# Tuning a nanobody against an anti-sigma factor antagonist

The target is an anti-sigma factor antagonist from Eubacteriales.

Target sequence: MLNISKTQNGNPTILAVKGRLDTITSKKLADEFEELFKSGTNALIIDCASLNYLSSAGLRVLMMAQKRLSTTGGSLIIKNCSETVYEIFKTTGFTNIMQIMT

Starting nanobody, numbered sequentially along the chain: QVQLAETGGGLVQPGGARTLSCAASESILNFIATGWYRQAPGKPRELVAEIDIEGKTKYGDSLKGRFTISRDNAANTVNLQMNNLAPEDTALYYCNARRFLFGRSQDYWGQGTQVTVSS

Here is the predicted structure of the unmutated complex.
């Protein structure tokens, strides 16, 4: 199960994500990103304080968001990662291409 | 290459006010924090004010509420309003921007702008 809530709308937009980001739930986040990009969002923070699982499908959704924001000069910052989730980002090399904080 | 350009320095009389502005070569929302530091001759560089990505502000201990940091996303600037200036505020003022990449903090600095408080 994945819960997504917008805790701030604009300058930057902050999304809190709760639960599991896996093969099934990743579409929910991808759909949310599409809505945000349609509305012109160009500065985005993902709050991972309650994220307890991250799969390769979830990583792919985040990568595509980073790519899309980069083409328009926008930004993606990921914060409040648990030690476990941060290690996934580190071992996959995502910490080298995105701003990711514990 | 991130570039930060400070403006607004100069000579000011005691009790006066001055606004410093820092323009960044990329969006200030790309940094986890942006702000101002200062260094008087013979002293270490010290925090003046900082604003994080969520808009939360932090000030150096010695400023006694006389300084206010803000950001202007439309102008892509971080501004420092300085009020009731005293000779002890004479320093070179630096813009700073901080990013977190490769698992560590990375700081970018401007060239500095001199503020001199003298009668």
């Amino acid at each position: 199960m994945l819960n997504i809530s917008k805790t701030q709308n604009g300058n930057p937009t902050i999304l809190a994500v709760k639960g599991r980001l896996d093969t099934i739930t990743s579409k929910k986040l991808a759909d949310e990103f599409e809505e945000l990009f349609k509305s012109g969002t160009n500065a985005l923070i993902i709050d991972c304080a309650s994220l307890n699982y991250l799969s390769s499908a979830g990583l792919r959704v985040l990568m595509m968001a980073q790519k899309r924001l980069s083409t328009t000069g926008g930004s993606l910052i990921i914060k409040n990662c648990s030690e476990t989730v941060y290690e996934i980002f580190k071992t996959t090399g995502f910490t080298n291409i995105m701003q990711i904080m514990t | 290459q991130v570039q930060l350009a400070e403006t607004g320095g100069g000579l000011v009389q005691p009790g006066g006010a001055r606004t410093l502005s820092c323009a960044a070569s990329e969006s200030i929302l790309n940094f986890i924090a942006t702000g101002w530091y200062r260094q008087a001759p013979g002293k270490p560089r010290e925090l003046v004010a900082e604003i994080d990505i969520e808009g939360k502000t932090k000030y150096g201990d010695s400023l006694k509420g006389r300084f206010t940091i803000s950001r202007d996303n439309a102008a892509n600037t971080v501004n420092l309003q300085m009020n009731n200036l005293a000779p002890e505020d004479t320093a070179l003022y630096y813009c700073n921007a901080r990013r977190f990449l490769f698992g560590r903090s990375q700081d970018y600095w401007g060239q500095g702008t001199q503020v001199t408080v003298s009668s």

All structures and binding outcomes here are computed predictions, not measurements.

## 1. G103R

With G103R, predicted binding goes down relative to the starting nanobody, our first reference. In the binder's CDR3, Gly103 only grazes target Tyr86 and Thr95. Arginine packs against target Thr95 and Lys90, bringing two positive charges together, which is probably costly in this arrangement.

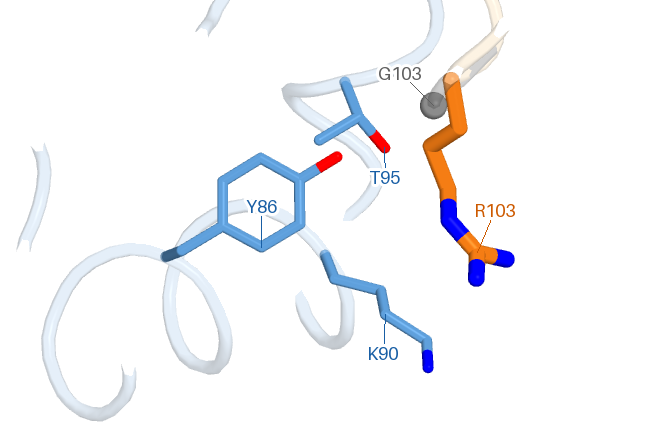
G103R near target Tyr86, Lys90 and Thr95, with the old side chain in gray, the new one in orange and target residues in blue. Throughout, dashed lines are the polar contacts of just the one model drawn; the discussion ignores those that don't recur across predictions.

## 2. L29K

L29K leaves the binder's modelled hold on the target looser than the reference's. Leu29, in CDR1, rests against target Asn11 and Ala43, and its backbone hydrogen-bonds to Ser75. Lysine keeps the latter two contacts and adds a hydrogen bond to target Asn42, but loses Asn11. Leucine's nonpolar shape may suit this spot better.

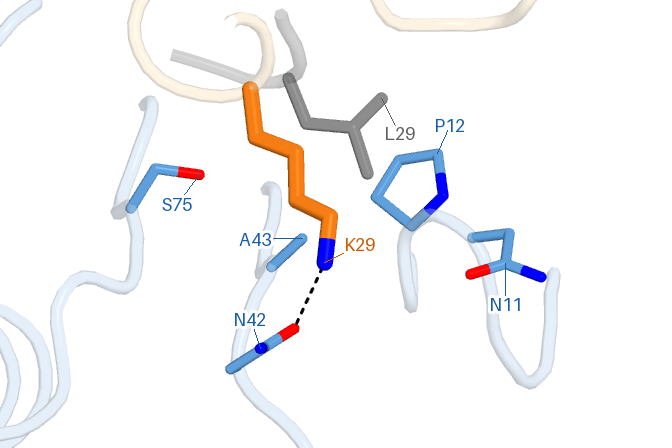
L29K with target Asn11, Asn42, Ala43 and Ser75.

## 3. F102I

Our model suggests that F102I hinders recognition of the target. Both residues at this CDR3 position make a backbone-to-backbone hydrogen bond with target Thr95, but isoleucine gives up the ring's packing against Asn96. That lost contact is a plausible cause.

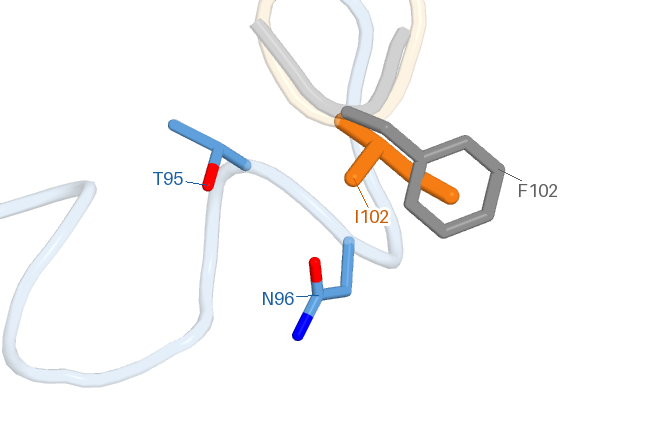
F102I beside target Thr95 and Asn96.

## 4. G103F

The G103F change barely alters predicted affinity. Where glycine brushed target Tyr86 and Thr95, phenylalanine packs against Met63 and Ile97, and the binder shifts position. Binder Asn30 trades its backbone hydrogen bond with target Gln99 for a hydrogen bond to Asn42, while Leu29 leaves target Ala43. Gains and losses appear to cancel, so Gly103 stays.

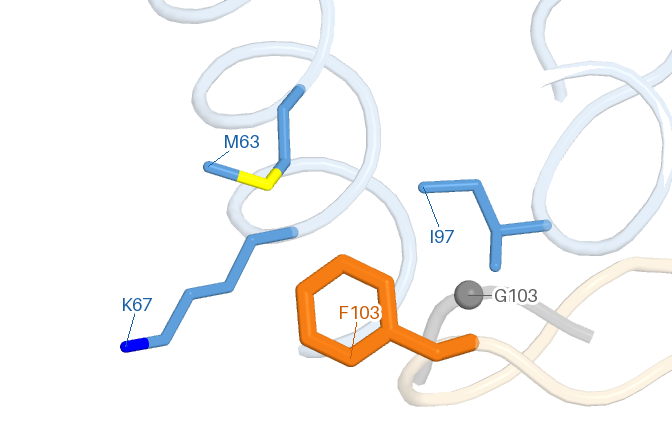
G103F with target Met63, Lys67 and Ile97, the old binder overlaid on the new pose.

## 5. R99P

After R99P, predicted affinity is much lower, and the model cannot place the binder reliably. In the reference, CDR3's Arg99 lies against target Gln99. Proline lacks that reach and restricts the backbone, so it may distort the loop, though there is no trustworthy structure to check.

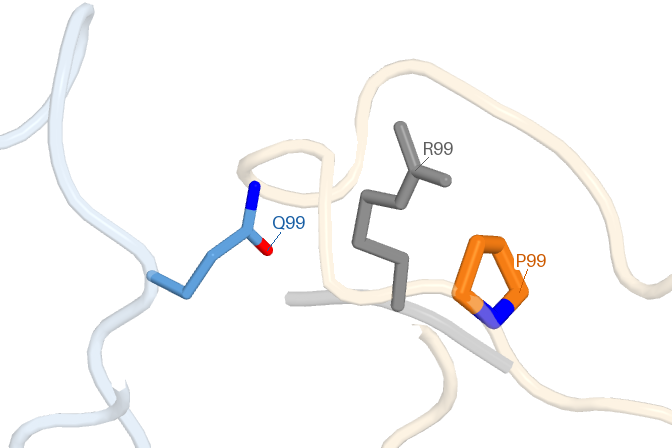
R99P next to target Gln99.

## 6. L29S

The predicted effect of L29S on binding is negative. Serine keeps the backbone hydrogen bond to target Ser75 and adds another to the same residue, but loses leucine's packing on Asn11 and Ala43. As with lysine, a new polar contact seems a poor exchange for leucine's fit.

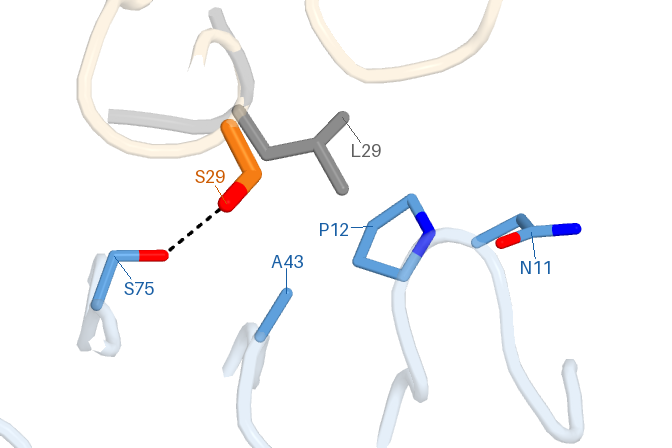
L29S among target Asn11, Pro12, Ala43 and Ser75.

## 7. I32M

With I32M, modelled binding goes down. Isoleucine and methionine both pack against target Met101 from this CDR1 position, so the contacts do not explain the drop.

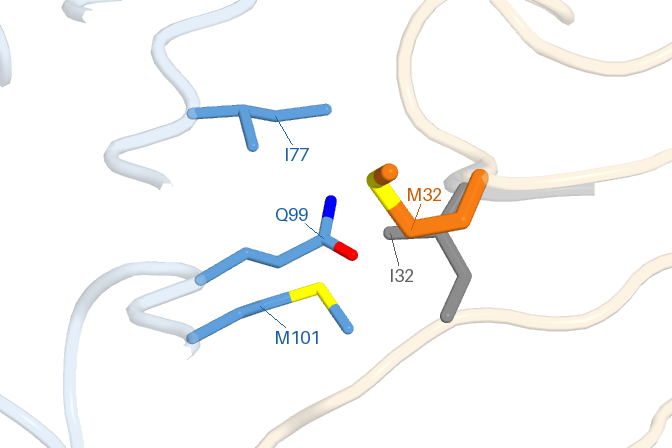
I32M with target Ile77, Gln99 and Met101.

## 8. E54R

E54R leaves the predicted hold far looser, with no dependable docking arrangement. In the reference, CDR2's Glu54 packs against target Ile14 and forms a salt bridge with Lys79. Reversing the charge likely turns that attraction into repulsion.

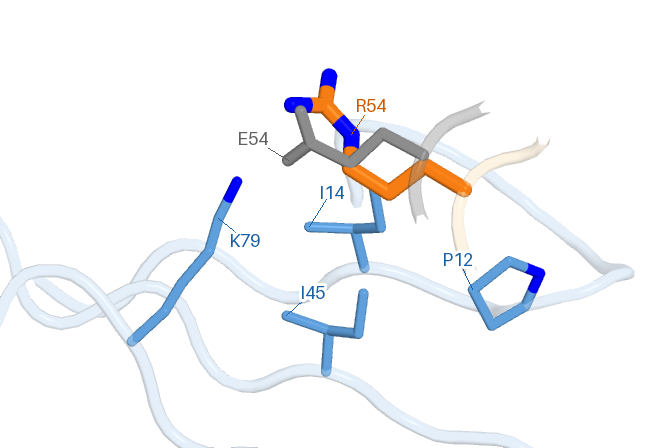
E54R near target Pro12, Ile14, Ile45 and Lys79.

## 9. L101I

Our model suggests that L101I hardly affects recognition. CDR3's Leu101 lies against target Asn96, Met98 and Gln99, and isoleucine swaps the Gln99 contact for Ile97. It looks like an even trade between side chains of equal size, and leucine stays.

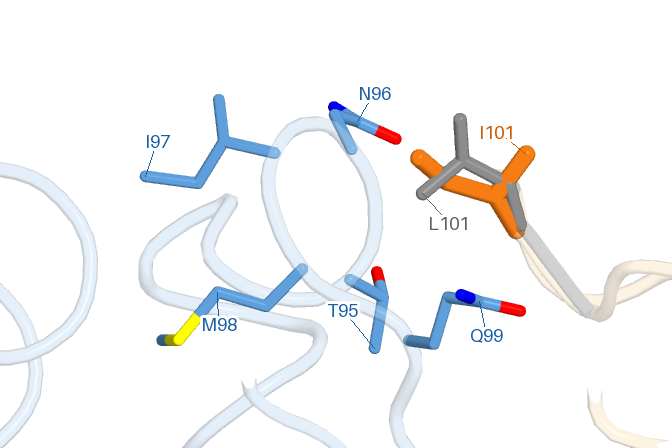
L101I along target Thr95 to Gln99.

## 10. F31Y

The F31Y change leaves predicted affinity about the same. CDR1's Phe31 has no lasting contact with the target, and tyrosine only skims target Gln99. The added hydroxyl seems to have little to do, and the starting sequence remains the reference.

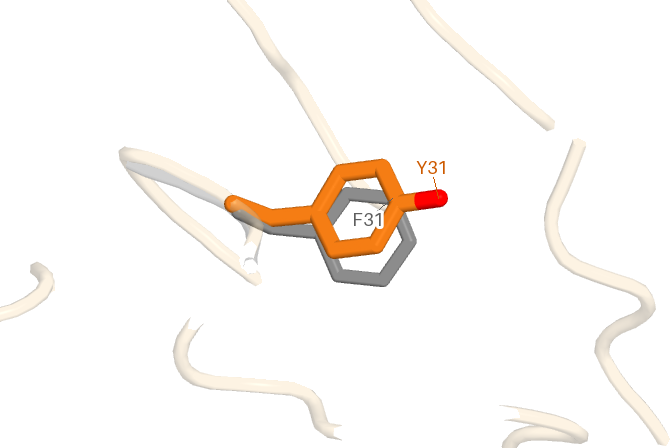
F31Y, with no target residue close enough to draw.

## 11. R99K

After R99K, predicted affinity is higher. Lysine keeps the positive charge with a slimmer tip and packs against target Gln99 just as arginine did, so the contacts offer no clear reason for the gain. This design becomes the reference.

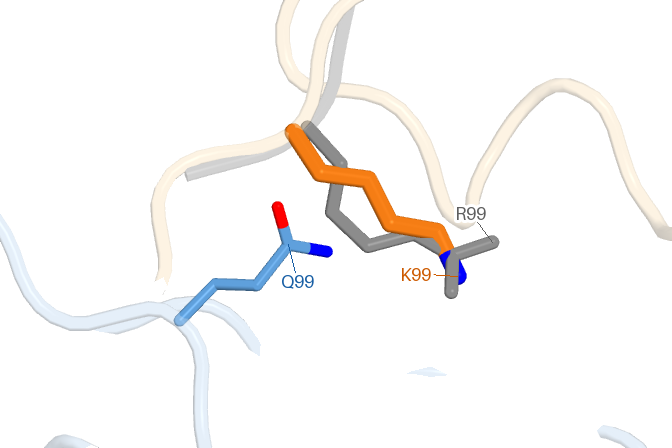
R99K against target Gln99.

## 12. L101Y

The modelled effect of L101Y on binding is positive. In the current reference, Leu101 packs against target Met98 and Gln99. Tyrosine keeps both and also covers Asn96 and Ile97. Its broad ring probably spans this stretch better than leucine or isoleucine can. Tyr101 joins Lys99 in the new reference.

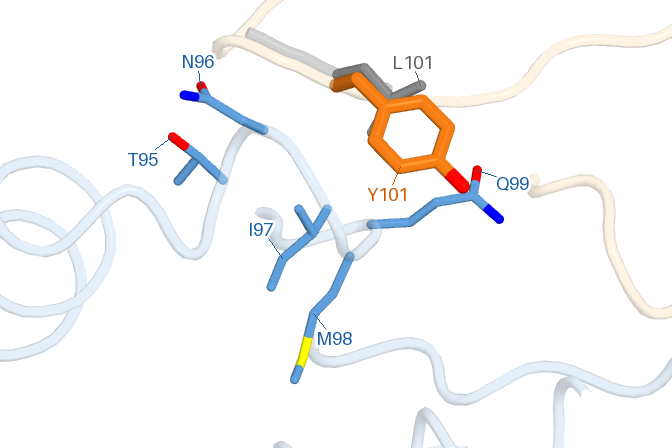
L101Y along target Thr95 to Gln99.

## 13. F100Q, F102N and G103R

With F100Q, F102N and G103R together, predicted binding goes up. All three sit in CDR3. Gln100 keeps the backbone hydrogen bond to target Gln99 and replaces phenylalanine's packing on Ile100 and Met101 with hydrogen bonds to Thr102, including its backbone. Asn102 keeps the backbone pairing with target Thr95 and trades ring packing on Asn96 for hydrogen bonds to both residues. Where glycine merely grazed target Tyr86, Arg103 packs against Tyr86 and Thr102 and forms a salt bridge with Glu83.

In design 1, the same arginine sat beside target Lys90, so its value seems to depend on the surrounding loop. No single mutation can take the credit, and all three enter the reference.

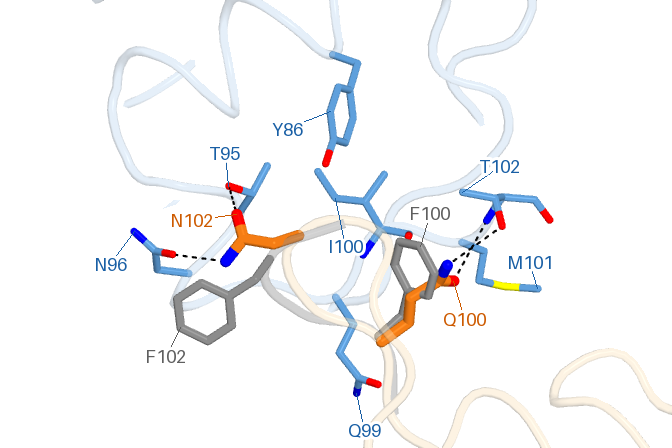
F100Q and F102N with target Tyr86, Thr95, Asn96 and Gln99 to Thr102.

## 14. R98Q

R98Q leaves the predicted hold much as it was. Arginine and glutamine both make only glancing contact with target Gln99, so this CDR3 charge appears to matter little. The reference keeps Arg98.

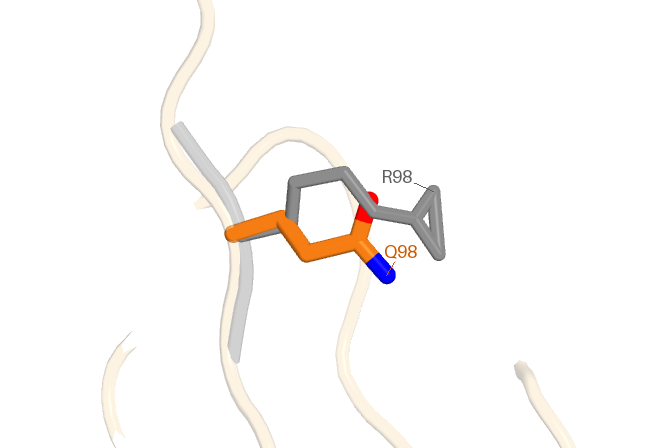
R98Q, with no target residue near enough to show.

## 15. E54D

Our model suggests that E54D has little effect on recognition. The shorter aspartate loses glutamate's contact with target Ile14 but keeps the packing and salt bridge with Lys79. Taken with E54R, this suggests that charge matters more than length here. Glu54 stays.

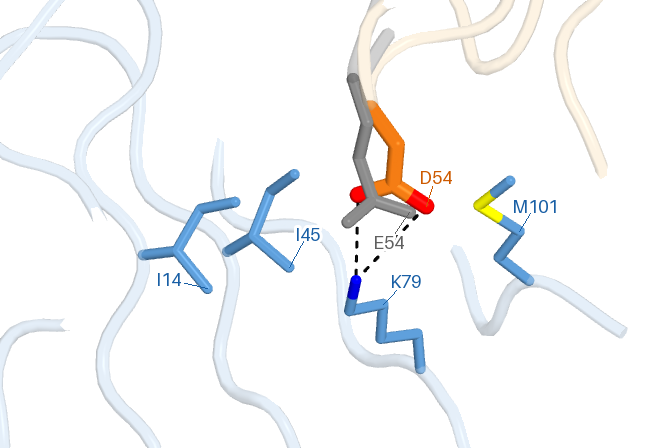
E54D with target Ile14, Ile45, Lys79 and Met101.

## 16. N30R, E54D and K56R

Together, N30R, E54D and K56R barely alter predicted affinity. CDR1's Asn30 hydrogen-bonds to target Ser75 and the backbone of Gly73. Arginine bonds to the Gly74 backbone instead, while keeping the packing on Ser75 and the backbone bond to Gln99. In CDR2, Asp54 again pairs with target Lys79, and neither Lys56 nor Arg56 engages the target steadily. The main interactions seem preserved or replaced, and the reference is unchanged.

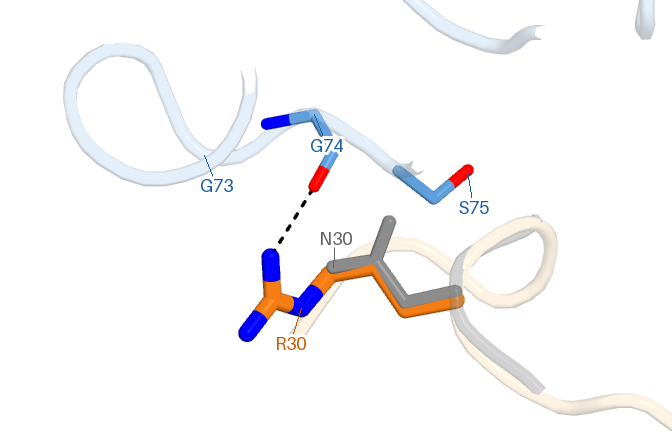
N30R beside target Gly73, Gly74 and Ser75.

## 17. I32V, Q100F and R103G

After I32V, Q100F and R103G, predicted affinity is lower. Val32 packs against target Ile77 and Met101, as isoleucine does in the reference. Phe100 packs on target Met101 but loses glutamine's hydrogen bonds to Thr102. Gly103 makes a backbone hydrogen bond to target Tyr86 but forfeits the Glu83 salt bridge. Those polar losses could explain the decline, though the mutations' effects cannot be separated. None is kept.

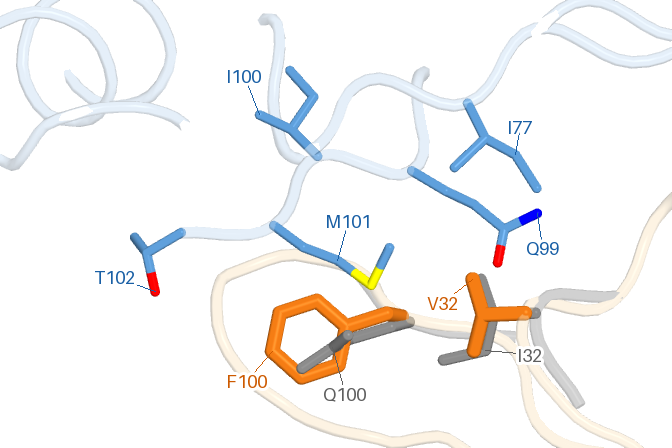
Q100F and I32V with target Ile77 and Gln99 to Thr102.

## The best design and what this target wants

Design 13 is the best overall, with a confidently modelled interface and far better predicted binding than the start. It carries R99K, F100Q, L101Y, F102N and G103R.

Final sequence: QVQLAETGGGLVQPGGARTLSCAASESILNFIATGWYRQAPGKPRELVAEIDIEGKTKYGDSLKGRFTISRDNAANTVNLQMNNLAPEDTALYYCNARKQYNRRSQDYWGQGTQVTVSS

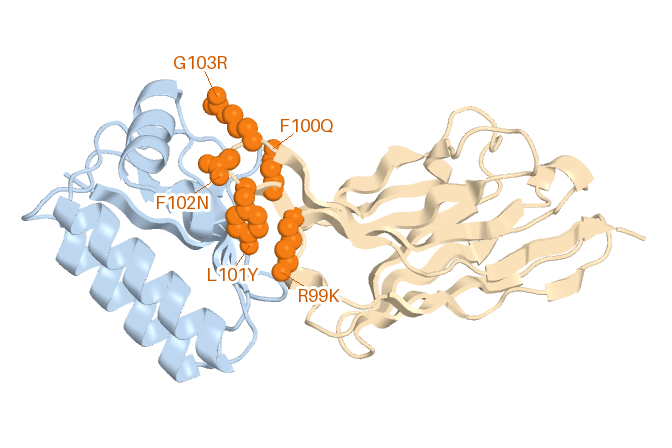
The final complex, with the target in pale blue, the binder in pale orange and the changed side chains as orange spheres.

The predictions favor a CDR3 that follows the target from Thr95 to Thr102, secured by backbone hydrogen bonds from binder positions 100 and 102. They prefer lysine at binder position 99 and a broad tyrosine at 101. Gln100, Asn102 and Arg103 are favored as a set, supplying hydrogen bonds to target Thr95, Asn96 and Thr102 and a salt bridge to Glu83.

Elsewhere, they favor keeping the binder's Leu29 against target Asn11 and Ala43, Ile32 against Ile77 and Met101, and either acidic residue at 54 facing Lys79. Binder Asn30 bonds to the target's Gly73 and Ser75, and Ile53 packs against its Pro12, Ile45 and Met101, though neither was varied alone.

The predictions disfavor lysine or serine at binder position 29, methionine at 32, isoleucine at 102 and arginine at 103 in the otherwise unchanged starting loop. Above all, they argue against proline at 99 and arginine at 54.